The target was a VOC domain-containing protein from Bacillota.

Target sequence: MINSFSCTNIFSKNTSLLLDFYHEKLEIPILNVIVDDLDGVNLGFIDNAPTICVWDANKWGAPVCGTTSFVFMCDNLDKTCDELRKKGLSFEPPVKFEWGTYELRLKDPDGNEVVVVEVQGN

Starting binder sequence: MTEQQRASNRRQGEQLIFILGHKQENMGEGNDEINRAADAAKAEAAAFIDDLPRISLAEAQRRLSKVKRMAKRVRDLN

Folding the sequences together gives this model.
């Protein structure tokens, strides 16, 4: 039976733009590269935790169509937004929702939703 | 080899098996070269994964590099 989550695969027609967004702008580390510089790139923070793996759709097959949402956490969202704007990203201001979460929503270069949530106190 | 290193090597082997099968599903019908090369690479990856508990880090790196080279060849086939 299912007992773990391993990775999420993103098949991109432009892996260099996608890696610029996730690695250069969002500062998500590259843990390893499975095939070469821009193909089979595992993005993540801990070697034995789930990753995002970026594959070249032009080489491996058609892009995946669907609803994908990637959720990341931060300690201070206002400061995170300031840092991201300095790196050249543009996005609508973060929103405080009625249920108490404080979230930034933006899109990666392939149009996938990216959410950054501020960690709430205990 | 540490448990964290073994887990990383296992994931990479599994990802190679996945992407090779993905190539076959998308581009393998009627293409004996893709299917033969992908099947060979998947067999090497599976053997690598099965052996992980019993091999050194250096041997794991060598075998993973071999599977990665085989996968790169399959990626580049039309």
């Amino acid at each position: 039976m299912i007992n773990s989550f391993s990775c999420t695969n993103i098949f991109s027609k432009n892996t260099s733009l996608l890696l610029d967004f996730y690695h250069e702008k969002l500062e998500i580390p590259i843990l390893n590269v499975i095939v070469d510089d821009l193909d089979g790139v595992n993005l993540g923070f801990i070697d034995n935790a789930p990753t995002i793996c970026v594959w070249d759709a032009n080489k491996w097959g058609a892009p995946v169509c669907g609803t994908t949402s990637f959720v990341f956490m931060c300690d201070n969202l206002d400061k995170t937004c300031d840092e991201l704007r300095k790196k050249g990203l543009s996005f609508e201001p973060p929103v405080k929702f009625e249920w108490g979460t404080y979230e930034l929503r933006l899109k990666d270069p392939d149009g996938n939703e990216v959410v950054v949530v501020e960690v709430q106190g205990n | 080899m540490t448990e964290q290193q073994r887990a990383s090597n296992r994931r990479q082997g599994e990802q190679l098996i996945f992407i090779l099968g993905h190539k076959q599903e998308n581009m393998g019908e009627g293409n004996d070269e893709i299917n033969r090369a992908a099947d060979a690479a998947k067999a090497e990856a599976a053997a690598f994964i099965d052996d992980l508990p019993r091999i050194s880090l250096a041997e794991a790196q060598r075998r993973l590099s071999k599977v990665k080279r085989m996968a790169k060849r399959v990626r580049d086939l039309n």

All structures and effects on binding described here were computed, and none has been tested by experiment.

## Variant 1: Q4S

Judged against the starting design, Q4S conferred essentially no change in predicted binding. The binder's Gln4, early in helix 1, had no persistent contact with the target, and the shorter serine only grazed the target's Asp47. With little lost or gained, the starting design remained the current lead.

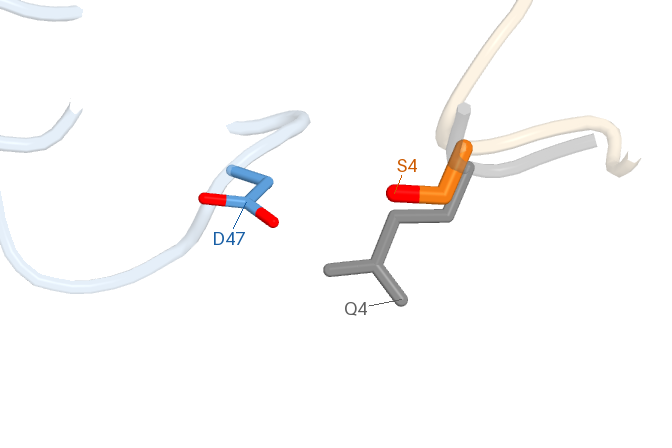
Q4S near the target's Asp47, with the old side chain in gray, the new one in orange and target residues in blue. Here and below, any dashes link polar atoms that lie close in one sampled model; the discussion ignores those that don't recur across predictions.

## Variant 2: S8E

When S8E was made in helix 1, modeled binding stayed about where it was. Ser8 had brushed the target's Asn32 and Asp47, whereas the longer glutamate hydrogen-bonded to Asn32 and made a backbone hydrogen bond with Asn48. Other contacts came and went, and the binder's Arg11 and Asn26 each lost a hydrogen bond to the target's backbone. Gains and losses may have canceled, and the substitution was not kept.

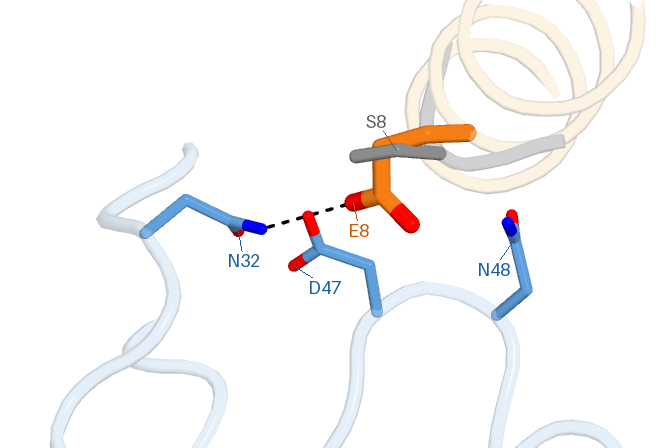
S8E with the target's Asn32, Asp47 and Asn48.

## Variant 3: A7F

Following A7F, predicted binding was enhanced. Ala7, in helix 1, had scarcely reached the target's Asn48, but the phenyl ring rested against both Asn48 and Met73. The binder's Arg11 also gained a hydrogen bond to the backbone of the target's Ser6 and a contact with Thr51. The larger side chain probably covered surface that alanine left exposed. This variant became the current lead.

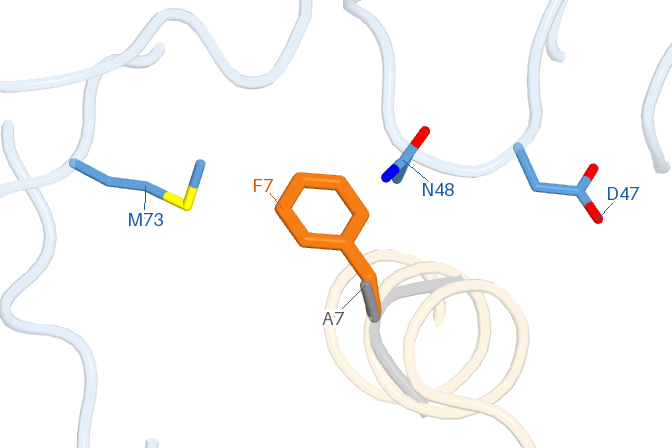
A7F with the target's Asp47, Asn48 and Met73, the old binder superimposed on the new pose.

## Variant 4: M27R and K42M

With M27R and K42M together, the binder's affinity was predicted to rise. In helix 1, Met27 had lain against the target's Lys59 and Trp60, and in helix 2, Lys42 had touched the target's Trp99. Neither replacement made a lasting contact, so the contacts did not explain the gain, and neither substitution could be credited alone. Both were carried into the current lead.

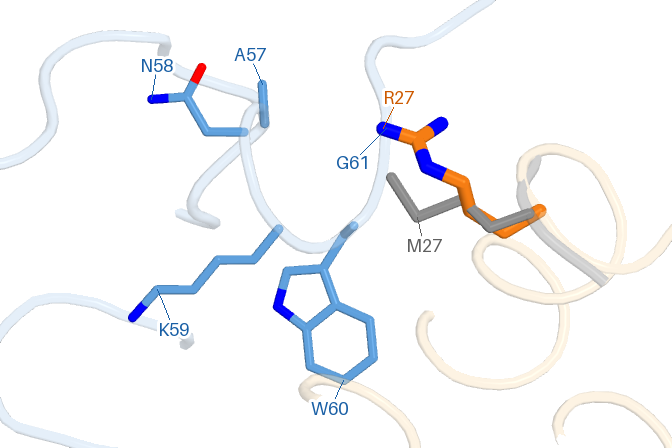
M27R beside the target's Ala57 through Gly61.

## Variant 5: R11V

Next came R11V, which greatly worsened modeled binding. From helix 1, Arg11 had hydrogen-bonded to the backbone of the target's Ser6, Asp47 and Ala49 while leaning on Thr51. Valine retained none of these contacts. Arginine's long side chain ends in several hydrogen-bond donors, well suited to backbone carbonyls in loops, and a short hydrocarbon presumably could replace neither its reach nor its chemistry. Arg11 was retained.

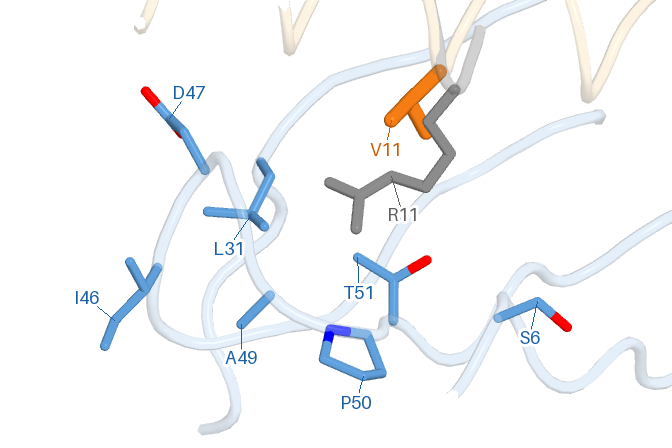
R11V with target residues including Ser6, Asp47, Ala49 and Thr51.

## Variant 6: S56P

The computed result for S56P was nearly unaltered binding. This position lay in a loop of the binder, where neither serine nor proline engaged the target. The loop apparently tolerated proline's restricted backbone without benefiting from it, and the current lead stood.

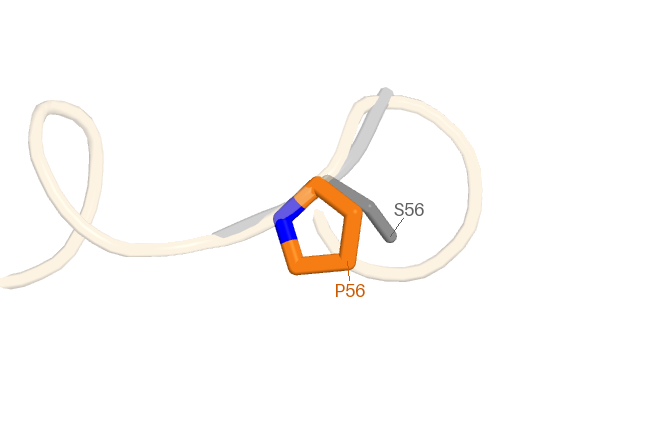
S56P, with the old binder superimposed on the new pose and no target residue near enough to draw.

## Variant 7: R75V

Relative to the current lead, R75V conferred diminished binding in the model. Arg75, in helix 3, had formed salt bridges with the target's Asp36 and Asp39 and lain against Val35, Lys59 and Trp60. Valine kept only the last two contacts, and the binder's Lys72 also parted from Val35. Removing a positive charge near the target's Lys59 evidently did not repay the lost salt bridges and packing. The variant was set aside.

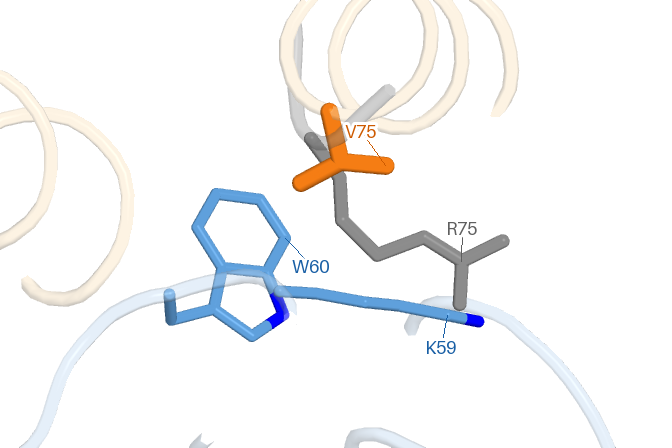
R75V with the target's Lys59 and Trp60, the old binder superimposed on the new pose.

## Variant 8: I19Y

When I19Y was introduced, predicted binding fell sharply. Ile19, in helix 1, had nestled against three aromatic target residues, Phe11, Trp55 and Trp60. The tyrosine variant could not be placed on the target reliably, so its contacts were unknown. A plausible explanation was that this hydrophobic site could not accommodate a larger ring with a polar hydroxyl. Ile19 stayed.

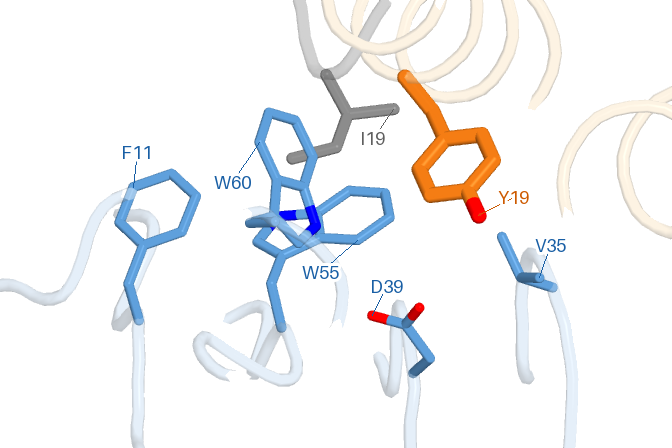
I19Y among the target's Phe11, Val35, Asp39, Trp55 and Trp60.

## Variant 9: H22L

After H22L, modeled binding was stronger. His22, one turn along helix 1 from Ile19, had contacted the target's Phe11, Trp60 and Gly61 and hydrogen-bonded to the Gly61 backbone. Leucine touched only Phe11, but the binder's Asn26 now hydrogen-bonded to the backbone of both Trp60 and Gly61. Leucine may have suited the aromatic surface better while letting Asn26 take over the polar role. Although the binder's Phe18 lost contact with the target's Asn9, this variant became the current lead.

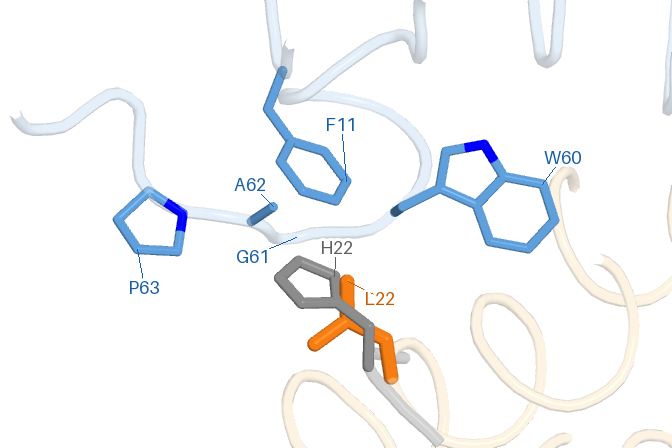
H22L with the target's Phe11 and Trp60 through Pro63.

## Variant 10: D76P

With D76P, affinity was expected to drop steeply. Asp76, near the end of helix 3, had made no regular contact with the target. Proline touched the target's Lys59, which also gained backbone hydrogen bonds with the binder's Ala71 and Lys72. However, the binder's Ile19 lost the target's Phe11, and Asn26 lost Gly61. Proline lacks the amide hydrogen that a helix uses, so it may have distorted the helix end and shifted the interface. It was not adopted.

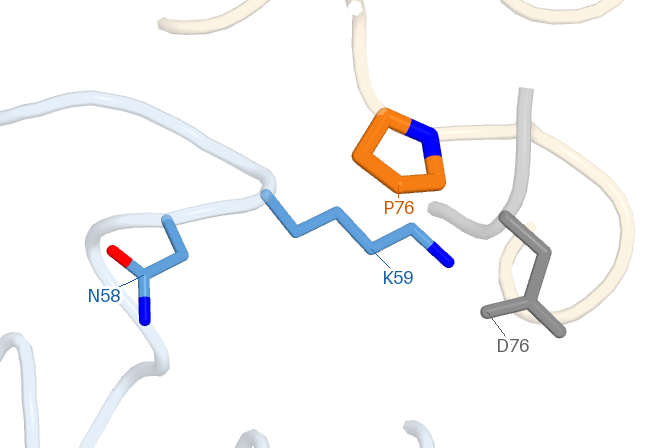
D76P with the target's Asn58 and Lys59, the old binder superimposed on the new pose.

## Variant 11: Q4S

Q4S was then revisited in the current lead, where it greatly worsened predicted binding. Gln4 now rested against the target's Asn48, and serine preserved that contact and added a hydrogen bond, so the contacts did not account for the decline. A substitution that had been neutral in the starting design was therefore not neutral in this background. Gln4 was kept.

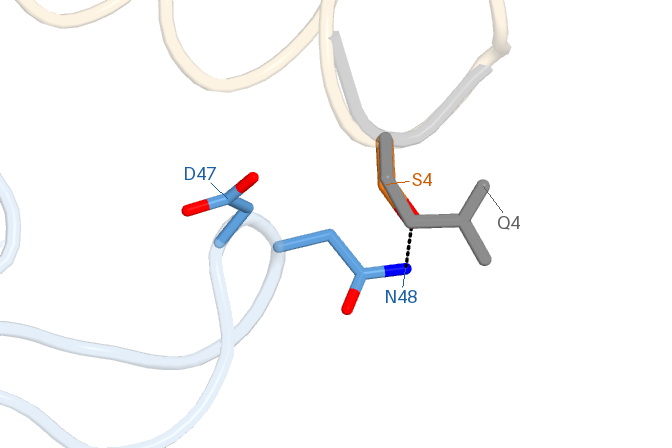
Q4S with the target's Asp47 and Asn48.

## Variant 12: R75M

For R75M, the calculation gave much weaker binding. Methionine preserved arginine's contacts with the target's Val35, Lys59 and Trp60, but could not form salt bridges with Asp36 and Asp39. The binder's Lys72 again lost Val35. A long side chain alone thus seemed insufficient, pointing to the importance of the charged tip. The current lead was unchanged.

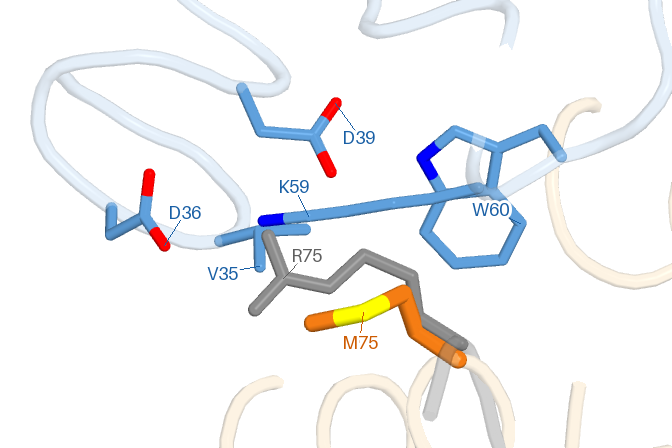
R75M with the target's Val35, Asp36, Asp39, Lys59 and Trp60.

## Variant 13: R75Q

Compared with the current lead, R75Q conferred lower predicted affinity. Glutamine hydrogen-bonded to the target's Asp39 and stayed against Lys59 and Trp60, but both salt bridges and the Val35 contact disappeared. The binder's Lys72 also left Val35 and lay near the like charge of Lys59. A neutral hydrogen bond appeared to be an incomplete replacement for charge pairing, and arginine was retained.

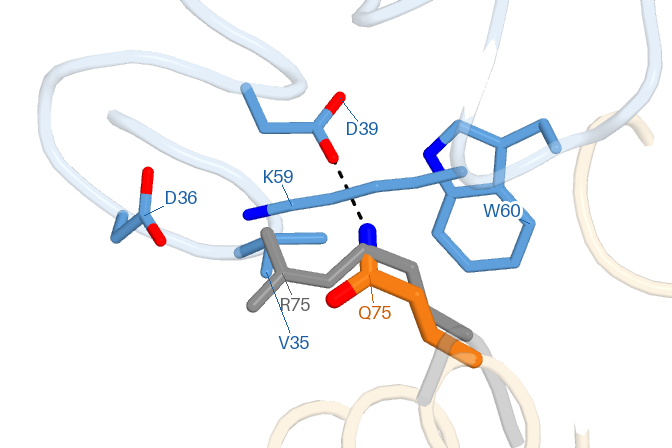
R75Q with the target's Val35, Asp36, Asp39, Lys59 and Trp60.

## Variant 14: A47R and R75A

When A47R and R75A were combined, modeled binding went down. Position 47, in the binder's helix 2, engaged the target with neither side chain. Ala75 still touched the target's Lys59 and Trp60 but gave up Val35 and both aspartates, while the binder's Asp76 gained a salt bridge with Lys59. The decline was consistent with the other replacements of Arg75, although a contribution from A47R could not be excluded. Neither was kept.

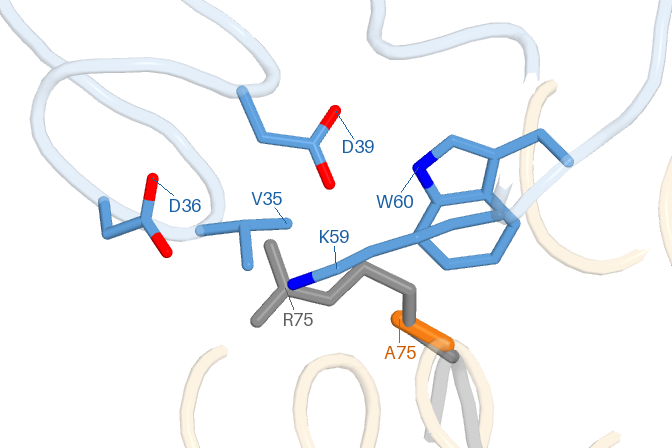
R75A with the target's Val35, Asp36, Asp39, Lys59 and Trp60.

## Variant 15: I19V and R75V

Following I19V and R75V together, predicted binding was greatly reduced. Val19 still met the target's Phe11, Trp55 and Trp60. Val75 again lacked the salt bridges and the Val35 contact, and the binder's Asn26 lost its hold on the target's Gly61. R75V alone had cost less, hinting that the smaller Val19 filled its site less well, but that comparison involved an earlier lead and did not isolate I19V. Both were discarded.

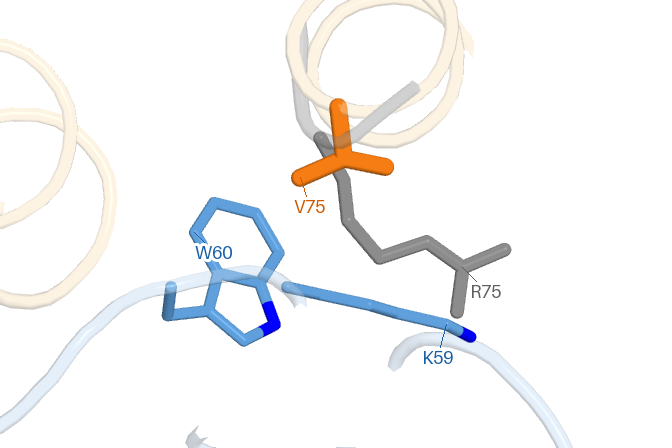
R75V with the target's Lys59 and Trp60, the old binder superimposed on the new pose.

## Variant 16: F18W

With F18W, affinity was predicted to fall. Phe18, in helix 1, had lain against the target's Phe11, and tryptophan kept this contact while also reaching Asn9. The added contact did not explain the outcome, though the bulkier indole may have fitted less comfortably. Phe18 was retained.

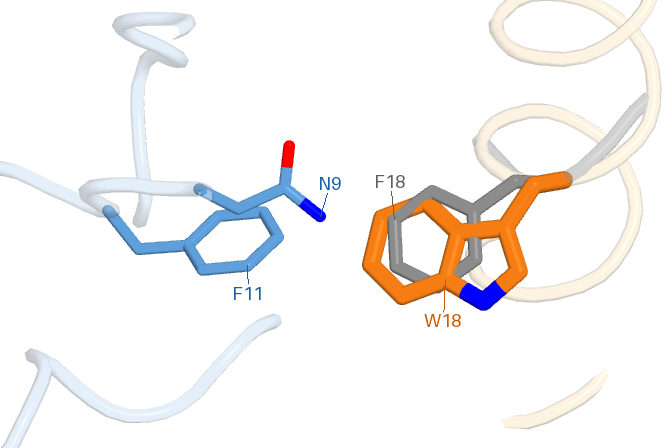
F18W with the target's Asn9 and Phe11.

## The resulting design

The best design carried A7F, H22L, M27R and K42M. It was predicted to bind far better than the starting design, and its interface was modeled with confidence.

Final binder sequence: MTEQQRFSNRRQGEQLIFILGLKQENRGEGNDEINRAADAAMAEAAAFIDDLPRISLAEAQRRLSKVKRMAKRVRDLN

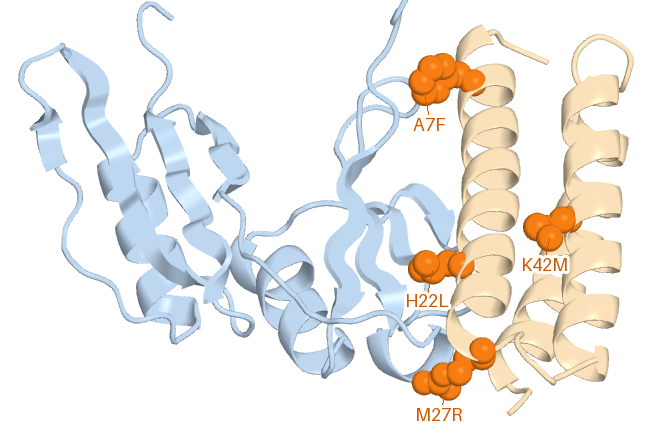
The final complex, with the target in pale blue, the binder in pale orange and side chains that differ from the start as orange spheres.

The predictions favored a hydrophobic center on helix 1, with the binder's Phe18, Ile19 and Leu22 against the target's Phe11, and Ile19 also meeting Trp55 and Trp60. They favored two arginines on the binder: Arg11 to hydrogen-bond to the target's loop backbone, and Arg75 in helix 3 to pair with Asp36 and Asp39. Near the target's Asn48, they preferred an aromatic ring at binder position 7 and, in the later background, glutamine over serine at position 4. The binder's Gln15, Lys23, Asn26 and Lys68 supplied further hydrogen bonds, and Leu16 covered the target's Ile34, although these positions were never varied.

The predictions argued against larger aromatic rings at binder positions 18 and 19, valine at 11, uncharged side chains at 75 and proline at 76. Overall, they favored moderately sized hydrophobic side chains on the target's aromatic patch, flanked by long, positively charged ones reaching its loops.